# Nanobody side chains against a DUF6953 family protein

The target was a bacterial protein of the DUF6953 family, and the sequence used may represent just one domain of it. The binding site was mostly helical, with a small contribution from strands. The binder was a 125-residue nanobody.

Target sequence: MTTAAVAEWMLAQVRERGMLEQEVAVYAIFRQFGAEFTYTNENGSPAIARPVLNAFKRLSGDEVVWSRADRSWRLREHYDRVGRQQE

Starting nanobody: QVQLQESGGGTVQPGGSLKLSCSAAPEISSSIDIMGWFRQAPGQEREFVAGILLVFPRTYYADSVKGRFTISRDNAMNAVYLQMNSVKAEDTAVYYCAAGGFRSVHWRASDADYWGQGTQVTVSS

Here is the predicted structure of the unmutated complex.
Amino acid sequence: MTTAAVAEWMLAQVRERGMLEQEVAVYAIFRQFGAEFTYTNENGSPAIARPVLNAFKRLSGDEVVWSRADRSWRLREHYDRVGRQQE
Amino acid sequence: QVQLQESGGGTVQPGGSLKLSCSAAPEISSSIDIMGWFRQAPGQEREFVAGILLVFPRTYYADSVKGRFTISRDNAMNAVYLQMNSVKAEDTAVYYCAAGGFRSVHWRASDADYWGQGTQVTVSS
């Protein structure tokens, strides 16, 4: 399994469900692809490995935004501000 | 064969405690992400109460029960437990054990693949 395969899976989830919560994503990545694509952050919480996030950012481009309030990725809407991070 | 089996329901006074149990048949444990409880009071829809993930030490609670209820699990027994403390009249409901996919931190009834038959909890003053 590769970081590209995991990134492709993430994008498919956003497209199919309209959004992908970070906590849901990390659980599914661990379960379906393995522990090497996750790590435990300073808070003791599971997190997605940086190479996967970088691949996902490159793959998804402007199609996907990150919502800080919802801690999730979703499809970009016409009213979104420029850039990946949204409120 | 019953895939989820609840027990522990009954009548309890306000402020009291009750512990619910749910056991899962071994054959479903590889097909589920989360186990937990929903509840349904008369005239209302089923609402999420608490859930616990299989492979991460993560628990989720409805706001109405945070601080009063604790969900836990015993992997050796394929069981989850709901410790209900400081119960209120509004906790009166049929409590359903549920198991299924983890597609949102706000686990919904539509995400559950398996349901128990329910156990009545009545908080009487």

Every structure and binding outcome here was computed, and none was measured. Numbering runs sequentially along each chain, without an antibody scheme.

On the target, helices supplied R17, E23, V24, V26, Y27, F30 and R31, and strands supplied E21 and P46. In the starting model, the nanobody's CDR1 met Y27 and R31, CDR2 covered the hydrophobic patch around Y27 and F30 and reached E23, and CDR3 lay along E21, E23, V24 and Y27. Each step made changes to the baseline, meaning the best design up to that point.

## 1. S30→N + F56→V + F102→L

The S30→N + F56→V + F102→L variant was predicted to bind worse than the starting design and was dropped. In the baseline, binder S30 made a backbone hydrogen bond to target R31. Binder F56 in CDR2 lay against target V26, Y27, F30 and P46, and F102 in CDR3 against V24 and Y27. The variant could not be placed reliably, so its contacts were unknown. Shrinking both aromatic side chains may have left hydrophobic surface uncovered.

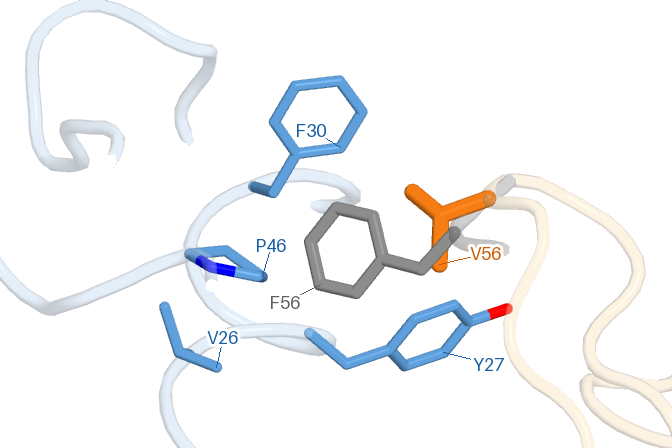
F56→V beside target V26, Y27, F30 and P46, with the old side chain in gray, the new one in orange and target residues in blue. The close-ups each come from a single predicted structure, whose polar contacts are dashed; the text counts only contacts that most of the models share.

## 2. V55→I + F56→I + F102→L

With V55→I + F56→I + F102→L, predicted binding went down. Binder V55 had rested on target Y27 and F30, next to F56. All the replacements were hydrophobic, yet no dependable binding geometry emerged. The same two phenylalanines had gone as in step 1, suggesting that greasiness alone could not replace a broad, flat ring at one or both positions.

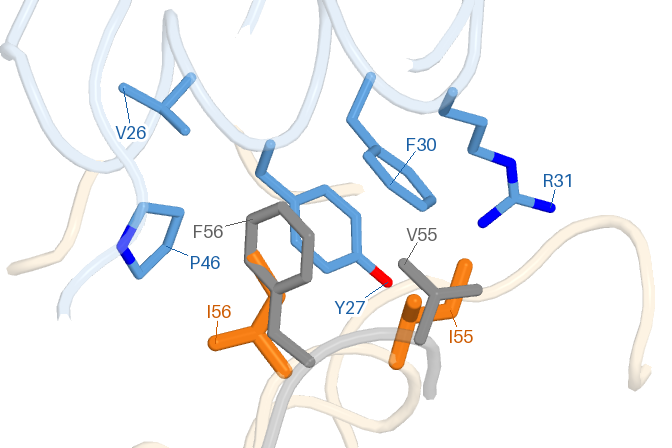
F56→I and V55→I with target V26, Y27, F30, R31 and P46.

## 3. V55→W + R103→L

With V55→W + R103→L included, the binder was predicted to fall far below the baseline, and its placement was uncertain. Tryptophan may have been too bulky for the spot valine occupied against target Y27 and F30. Binder R103 in CDR3 had sat near target R17, and removing that like-charge pairing might have seemed helpful, but any benefit was invisible in this combination.

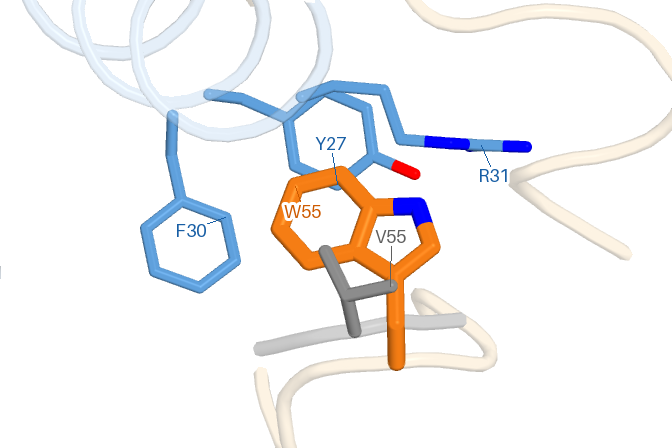
V55→W laid onto the earlier design's pose, with target Y27, F30 and R31.

## 4. F56→K + F102→L + V105→K

The sequence containing F56→K + F102→L + V105→K was predicted to bind much more loosely. Binder V105 in CDR3 had touched target E21 and E23 and hydrogen-bonded to E21 through the backbone. A lysine there looked compatible with those acids, but the other lysine put a charge where F56 had covered hydrophobic surface. That mismatch and the loss of the F102 ring were plausible costs, though the model was too uncertain to show them.

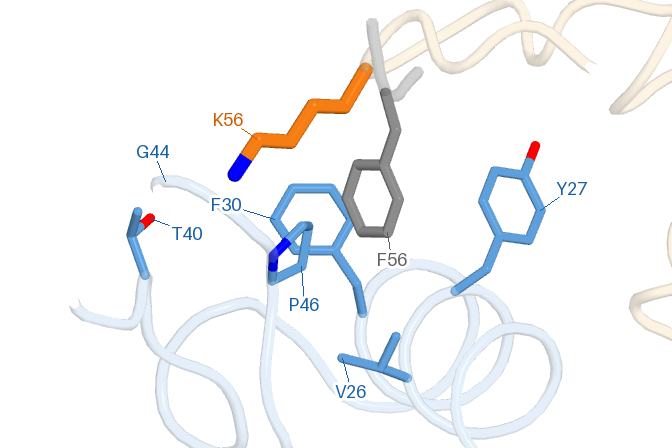
F56→K laid onto the earlier design's pose, with target V26, Y27, F30, T40, G44 and P46.

## 5. L53→Y + F56→G + R58→K

The L53→Y + F56→G + R58→K variant was predicted to bind far worse and had no well-defined position on the target. All three changes fell in CDR2, where L53 had leaned on target Y27 and R58 had formed a salt bridge with target E23. Lysine kept the charge but lacked arginine's forked hydrogen-bonding group. Glycine removed the F56 side chain entirely, making it a likely contributor.

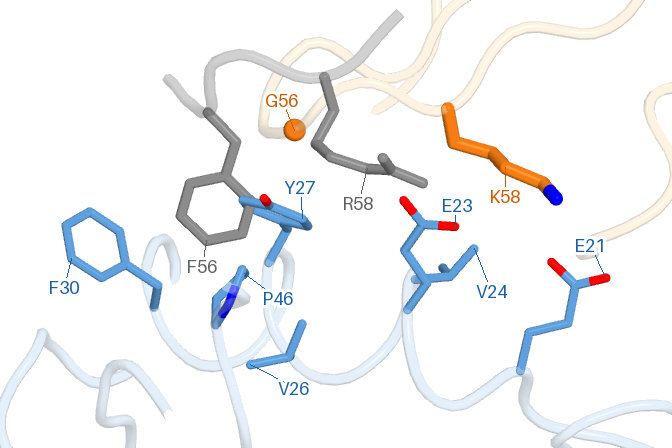
F56→G and R58→K with target E21, E23, V24, V26, Y27, F30 and P46.

## 6. L53→F + R103→N

Making L53→F + R103→N sent predicted binding sharply down, leaving no trustworthy complex. A ring in place of binder L53 may have crowded target Y27. Alternatively, binder R103 may have mattered despite its proximity to target R17, since this second replacement also came with a large loss. The two explanations could not be separated.

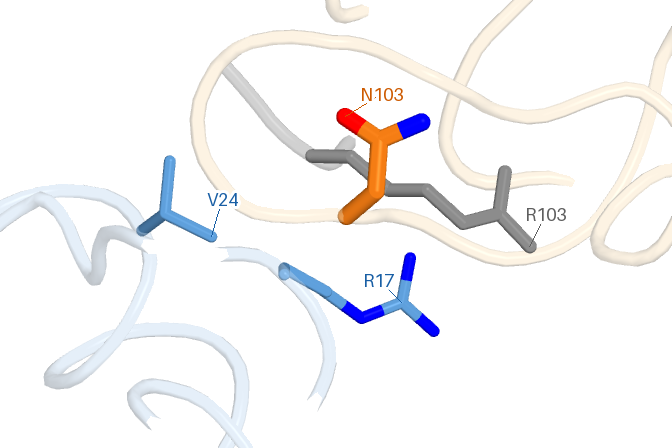
R103→N with target R17 and V24.

## 7. L54→M + G101→R

With L54→M + G101→R in place, the binder was predicted to outbind the baseline, and both changes were carried forward. Binder M54 only grazed target Y27, as leucine had. G101 in CDR3 had made no consistent contact, whereas R101 came close to target R31, a pairing that would normally repel. The neighbouring binder F102 gained contact with target E23. Replacing a flexible glycine may have settled the loop, but neither change was tested alone.

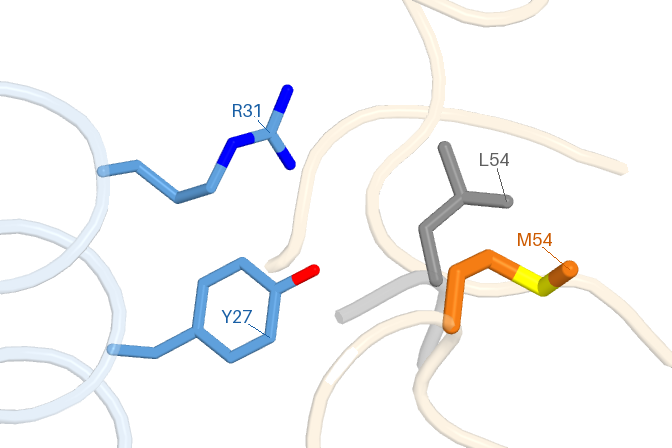
L54→M with target Y27 and R31.

## 8. S31→R + S104→R

The sequence containing S31→R + S104→R was predicted to bind about as tightly as the new baseline and was not retained. The binder's position 31, in CDR1, made no lasting contact as either serine or arginine. In CDR3, S104 had hydrogen-bonded to target E21, while R104 only brushed E21 and V24. No salt bridge replaced the hydrogen bond, which suggested that this bond was dispensable.

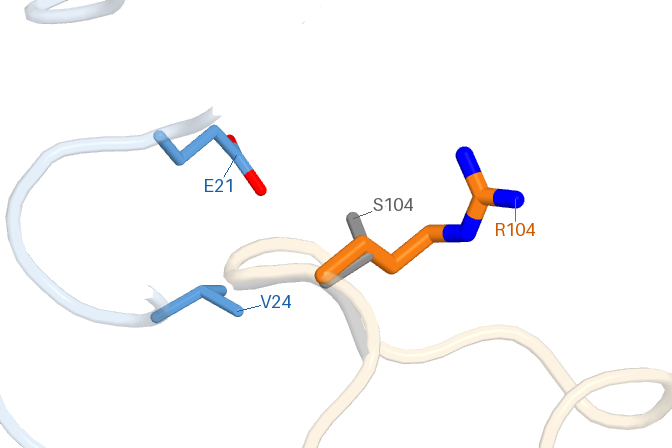
S104→R with target E21 and V24.

## 9. L53→V + F102→K + S104→H

The L53→V + F102→K + S104→H variant was predicted to bind far worse, with no reliable docking arrangement. Valine shortened the binder side chain that had reached target Y27, and histidine replaced the serine bonded to E21. Binder F102 had by now spanned target E23, V24 and Y27. Lysine might have complemented E23, but it was probably a poor partner for the other two.

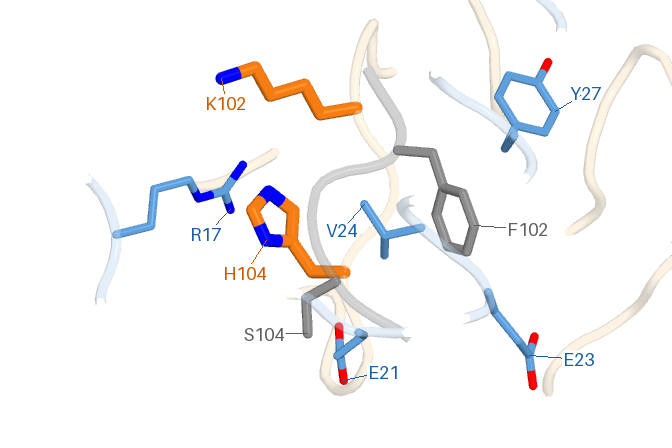
F102→K and S104→H laid onto the earlier design's pose, with target R17, E21, E23, V24 and Y27.

## 10. F56→A + V105→D

Introducing F56→A + V105→D lowered predicted binding steeply. The resulting complex was too uncertain to read, but both changes had a plausible cost. Alanine left only a methyl group where the binder's ring had covered target V26, Y27, F30 and P46. Aspartate brought a negative charge to the position that had rested against target E21 and E23.

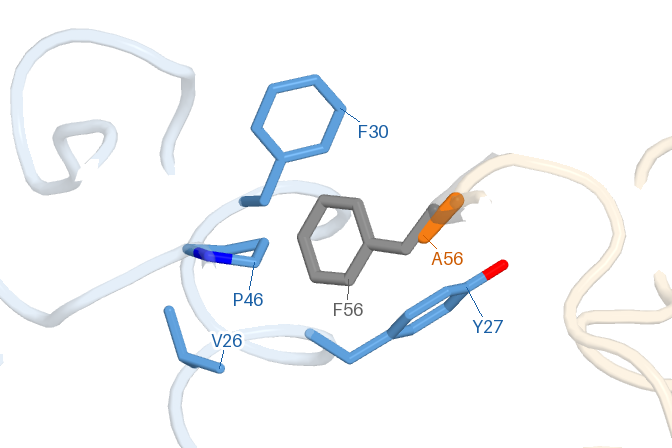
F56→A laid onto the earlier design's pose, with target V26, Y27, F30 and P46.

## 11. V55→I + P57→G

With V55→I + P57→G included, the binder was predicted to track the baseline closely, so the baseline stayed. Binder I55 kept valine's contacts with target Y27 and F30 and added a backbone hydrogen bond to Y27. Binder R101 also settled against target R31, while position 57 in CDR2 remained out of regular contact. The contacts did not explain why these additions brought no net gain.

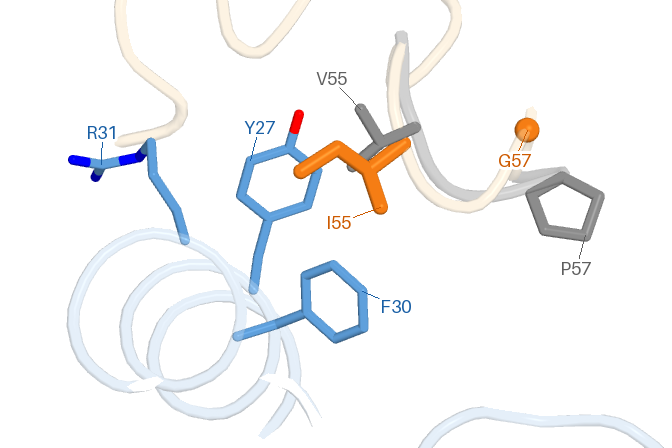
V55→I and P57→G with target Y27, F30 and R31.

## 12. R58→K + F102→Y + S104→N

The sequence containing R58→K + F102→Y + S104→N was predicted to bind more loosely, and here the model was clear enough to show what was lost. Binder K58 made only glancing contact with target E23, without the salt bridge. Y102 kept target V24 and Y27 but lost E23, and N104 skimmed E21 and V24 without serine's hydrogen bond. Since step 8 had tolerated losing that bond, the weakened hold on E23 was the likelier cause.

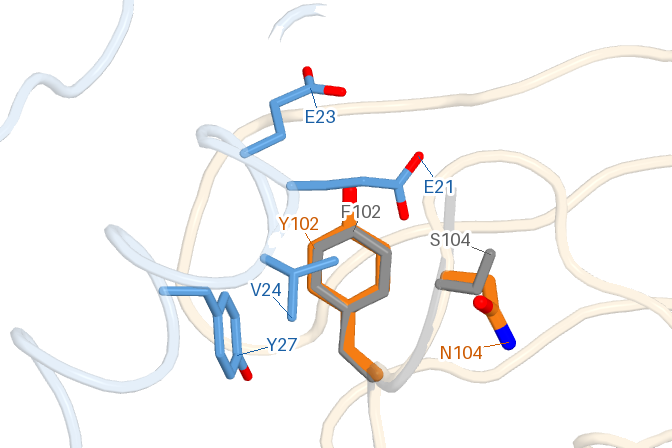
F102→Y and S104→N with target E21, E23, V24 and Y27.

## 13. D33→N + F56→R

The D33→N + F56→R variant was predicted to bind far worse and could not be positioned with any certainty. Binder D33 in CDR1 had lain against target Y27, hydrogen-bonded to it through the backbone, and formed a salt bridge with target R31. Asparagine preserved the shape but removed the charge needed for that bridge. Arginine at 56 again offered a charged group to the hydrophobic patch, so either change could have been costly.

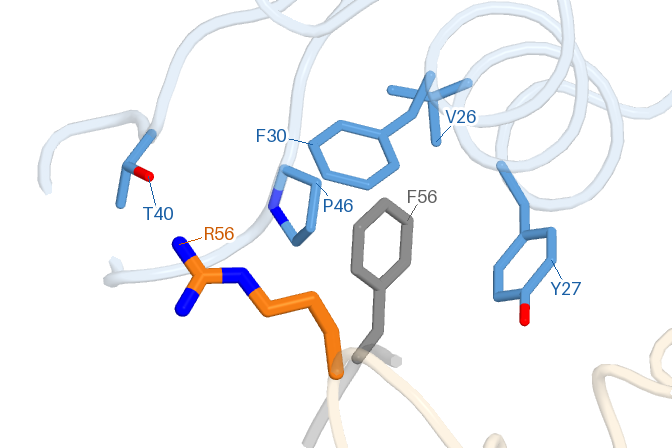
F56→R laid onto the earlier design's pose, with target V26, Y27, F30, T40 and P46.

## 14. P57→G + Y60→D + S104→R

With P57→G + Y60→D + S104→R, predicted binding went up, and this variant became the baseline. None of the new residues made a firm contact. Binder G57 stayed clear of the target, D60 in CDR2 gave up tyrosine's hydrogen bond to target E23, and R104 traded the bond to E21 for light contact with E21 and V24.

Elsewhere, binder V55 gained a backbone hydrogen bond to target Y27 and R58 added close packing against E23, although V105 lost its contact with E23. CDR2 may have seated itself better. P57→G and S104→R had each appeared in a neutral variant, which made Y60→D a candidate without isolating it.

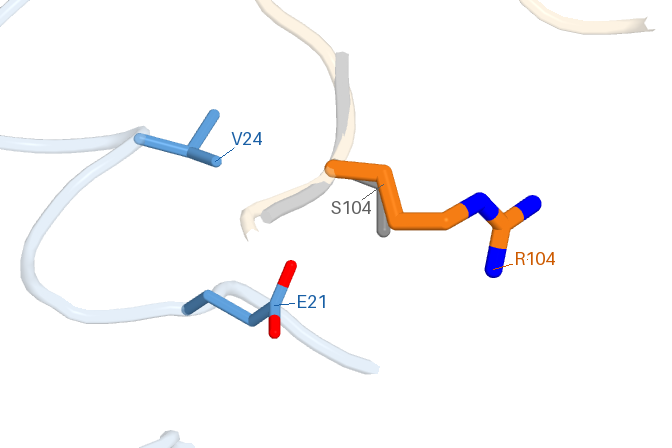
S104→R with target E21 and V24.

## 15. D33→E + R101→N

With D33→E + R101→N present, the binder was predicted to underperform the baseline by a wide margin, and its placement became unreliable. Glutamate kept the charge of binder D33, but its extra methylene may have spoiled the fit against target Y27 and R31. Asparagine removed the apparent repulsion between binder R101 and target R31, along with whatever the arginine had contributed since step 7.

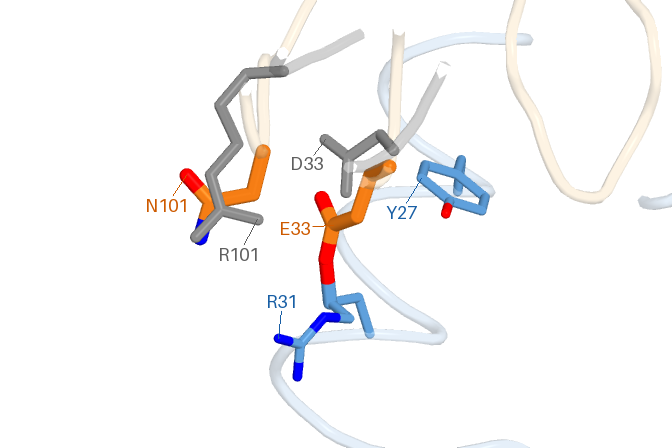
D33→E and R101→N with target Y27 and R31.

## 16. F102→Y + R103→S

The sequence containing F102→Y + R103→S was predicted to bind much more loosely, with no convincing bound geometry. Binder F102 had covered target E23, V24 and Y27, while R103 had only lightly touched R17, E21 and V24. Tyrosine at 102 had been compatible with a defined complex in step 12, so suspicion fell partly on losing R103. Its sparse contacts did not explain such a role.

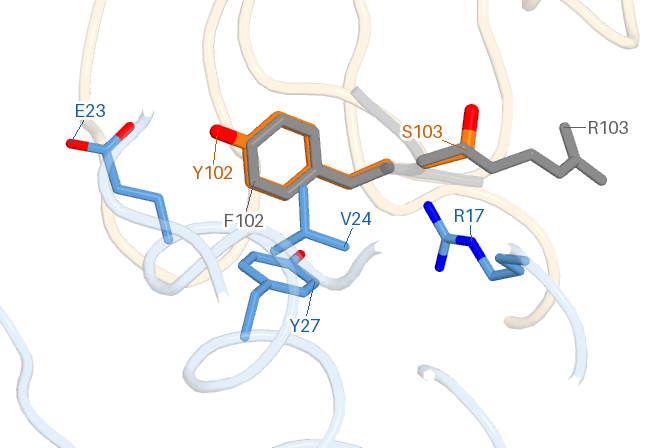
F102→Y and R103→S with target R17, E23, V24 and Y27.

## 17. V55→I

The V55→I variant was predicted to bind better and was kept, the credit belonging to this single change. Like valine, binder I55 lay against target Y27 and F30, with the backbone hydrogen bond to Y27 intact. Binder R101 gained packing against target R31, while F56 lost contact with V26. The extra carbon may have filled the space more snugly. The same change had been part of a neutral pair in step 11, so its benefit seemed to depend on the surrounding sequence.

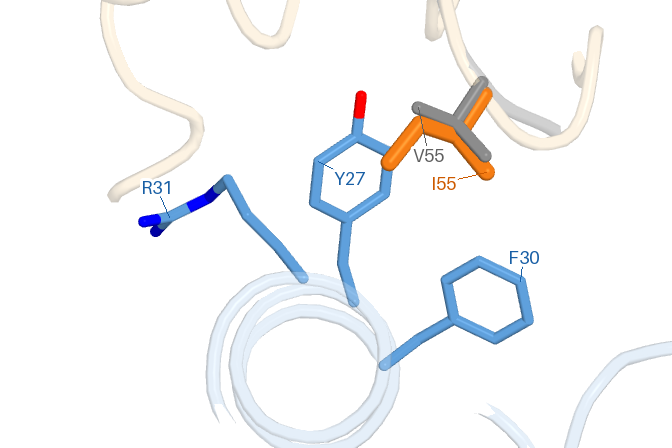
V55→I with target Y27, F30 and R31.

## 18. I55→L + R58→L + F102→L

Making I55→L + R58→L + F102→L drove predicted binding far down and left the complex poorly defined. Leucine at 55 moved the branch point of the side chain facing target Y27 and F30. At 58 it could not form the salt bridge to target E23, and at 102 it removed the ring spanning E23, V24 and Y27. Disturbing these together was probably more than the interface could absorb.

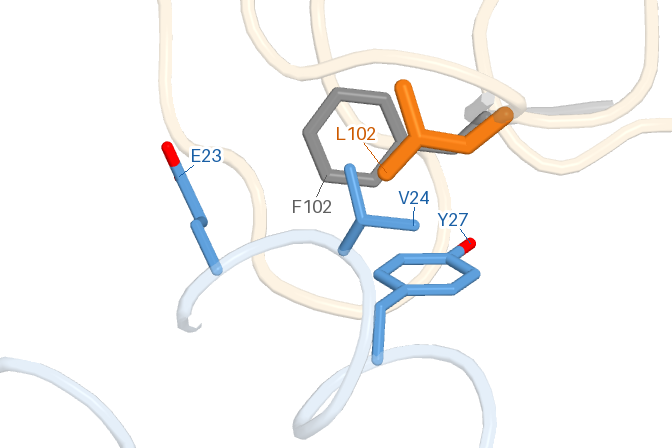
F102→L laid onto the earlier design's pose, with target E23, V24 and Y27.

## The final design and what the target favored

The best design came from step 17 and carried L54→M + V55→I + P57→G + Y60→D + G101→R + S104→R. It was predicted to bind far better than the starting nanobody, with a confidently modelled interface.

Final nanobody: QVQLQESGGGTVQPGGSLKLSCSAAPEISSSIDIMGWFRQAPGQEREFVAGILMIFGRTDYADSVKGRFTISRDNAMNAVYLQMNSVKAEDTAVYYCAAGRFRRVHWRASDADYWGQGTQVTVSS

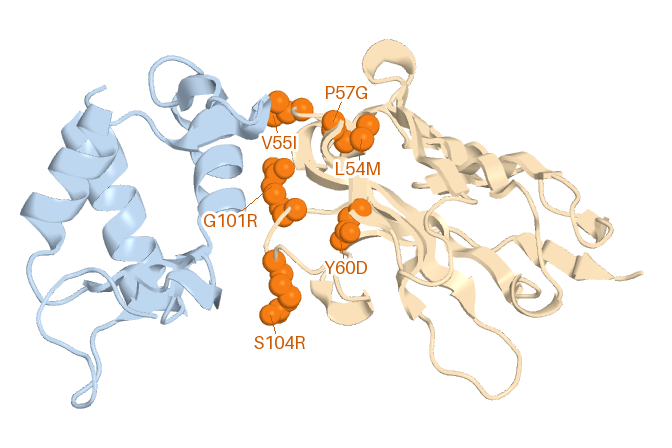
The whole final complex, with the target in pale blue, the binder in pale orange and side chains that differ from the start as orange spheres.

The predictions favored a close hydrophobic fit around target Y27, which was contacted by binder D33, L53, I55, F56 and F102. They favored phenylalanine at binder 56, against target Y27, F30 and P46, and at 102, against E23, V24 and Y27. Every variant replacing either ring fared worse, although always alongside other changes. Medium-sized aliphatic side chains suited the nearby positions, with leucine at 53 and isoleucine at 55.

Around that core, the models favored binder D33 paired with target R31, R58 paired with E23, and V105 against E21 with its backbone hydrogen bond. The hydrogen bonds from binder Y60 and S104 were expendable, and positions 54, 57, 60 and 104 accepted changes while making little or no contact in the final model.

The predictions argued against small or charged residues at binder 56 and 102, bulky rings at 53 and 55, and even conservative replacements of D33 or R58, with the caution that these were all tested in combinations. They also gave no support to removing binder R101 or R103 merely because each sat near a target arginine, as every variant that did so was predicted to bind far worse.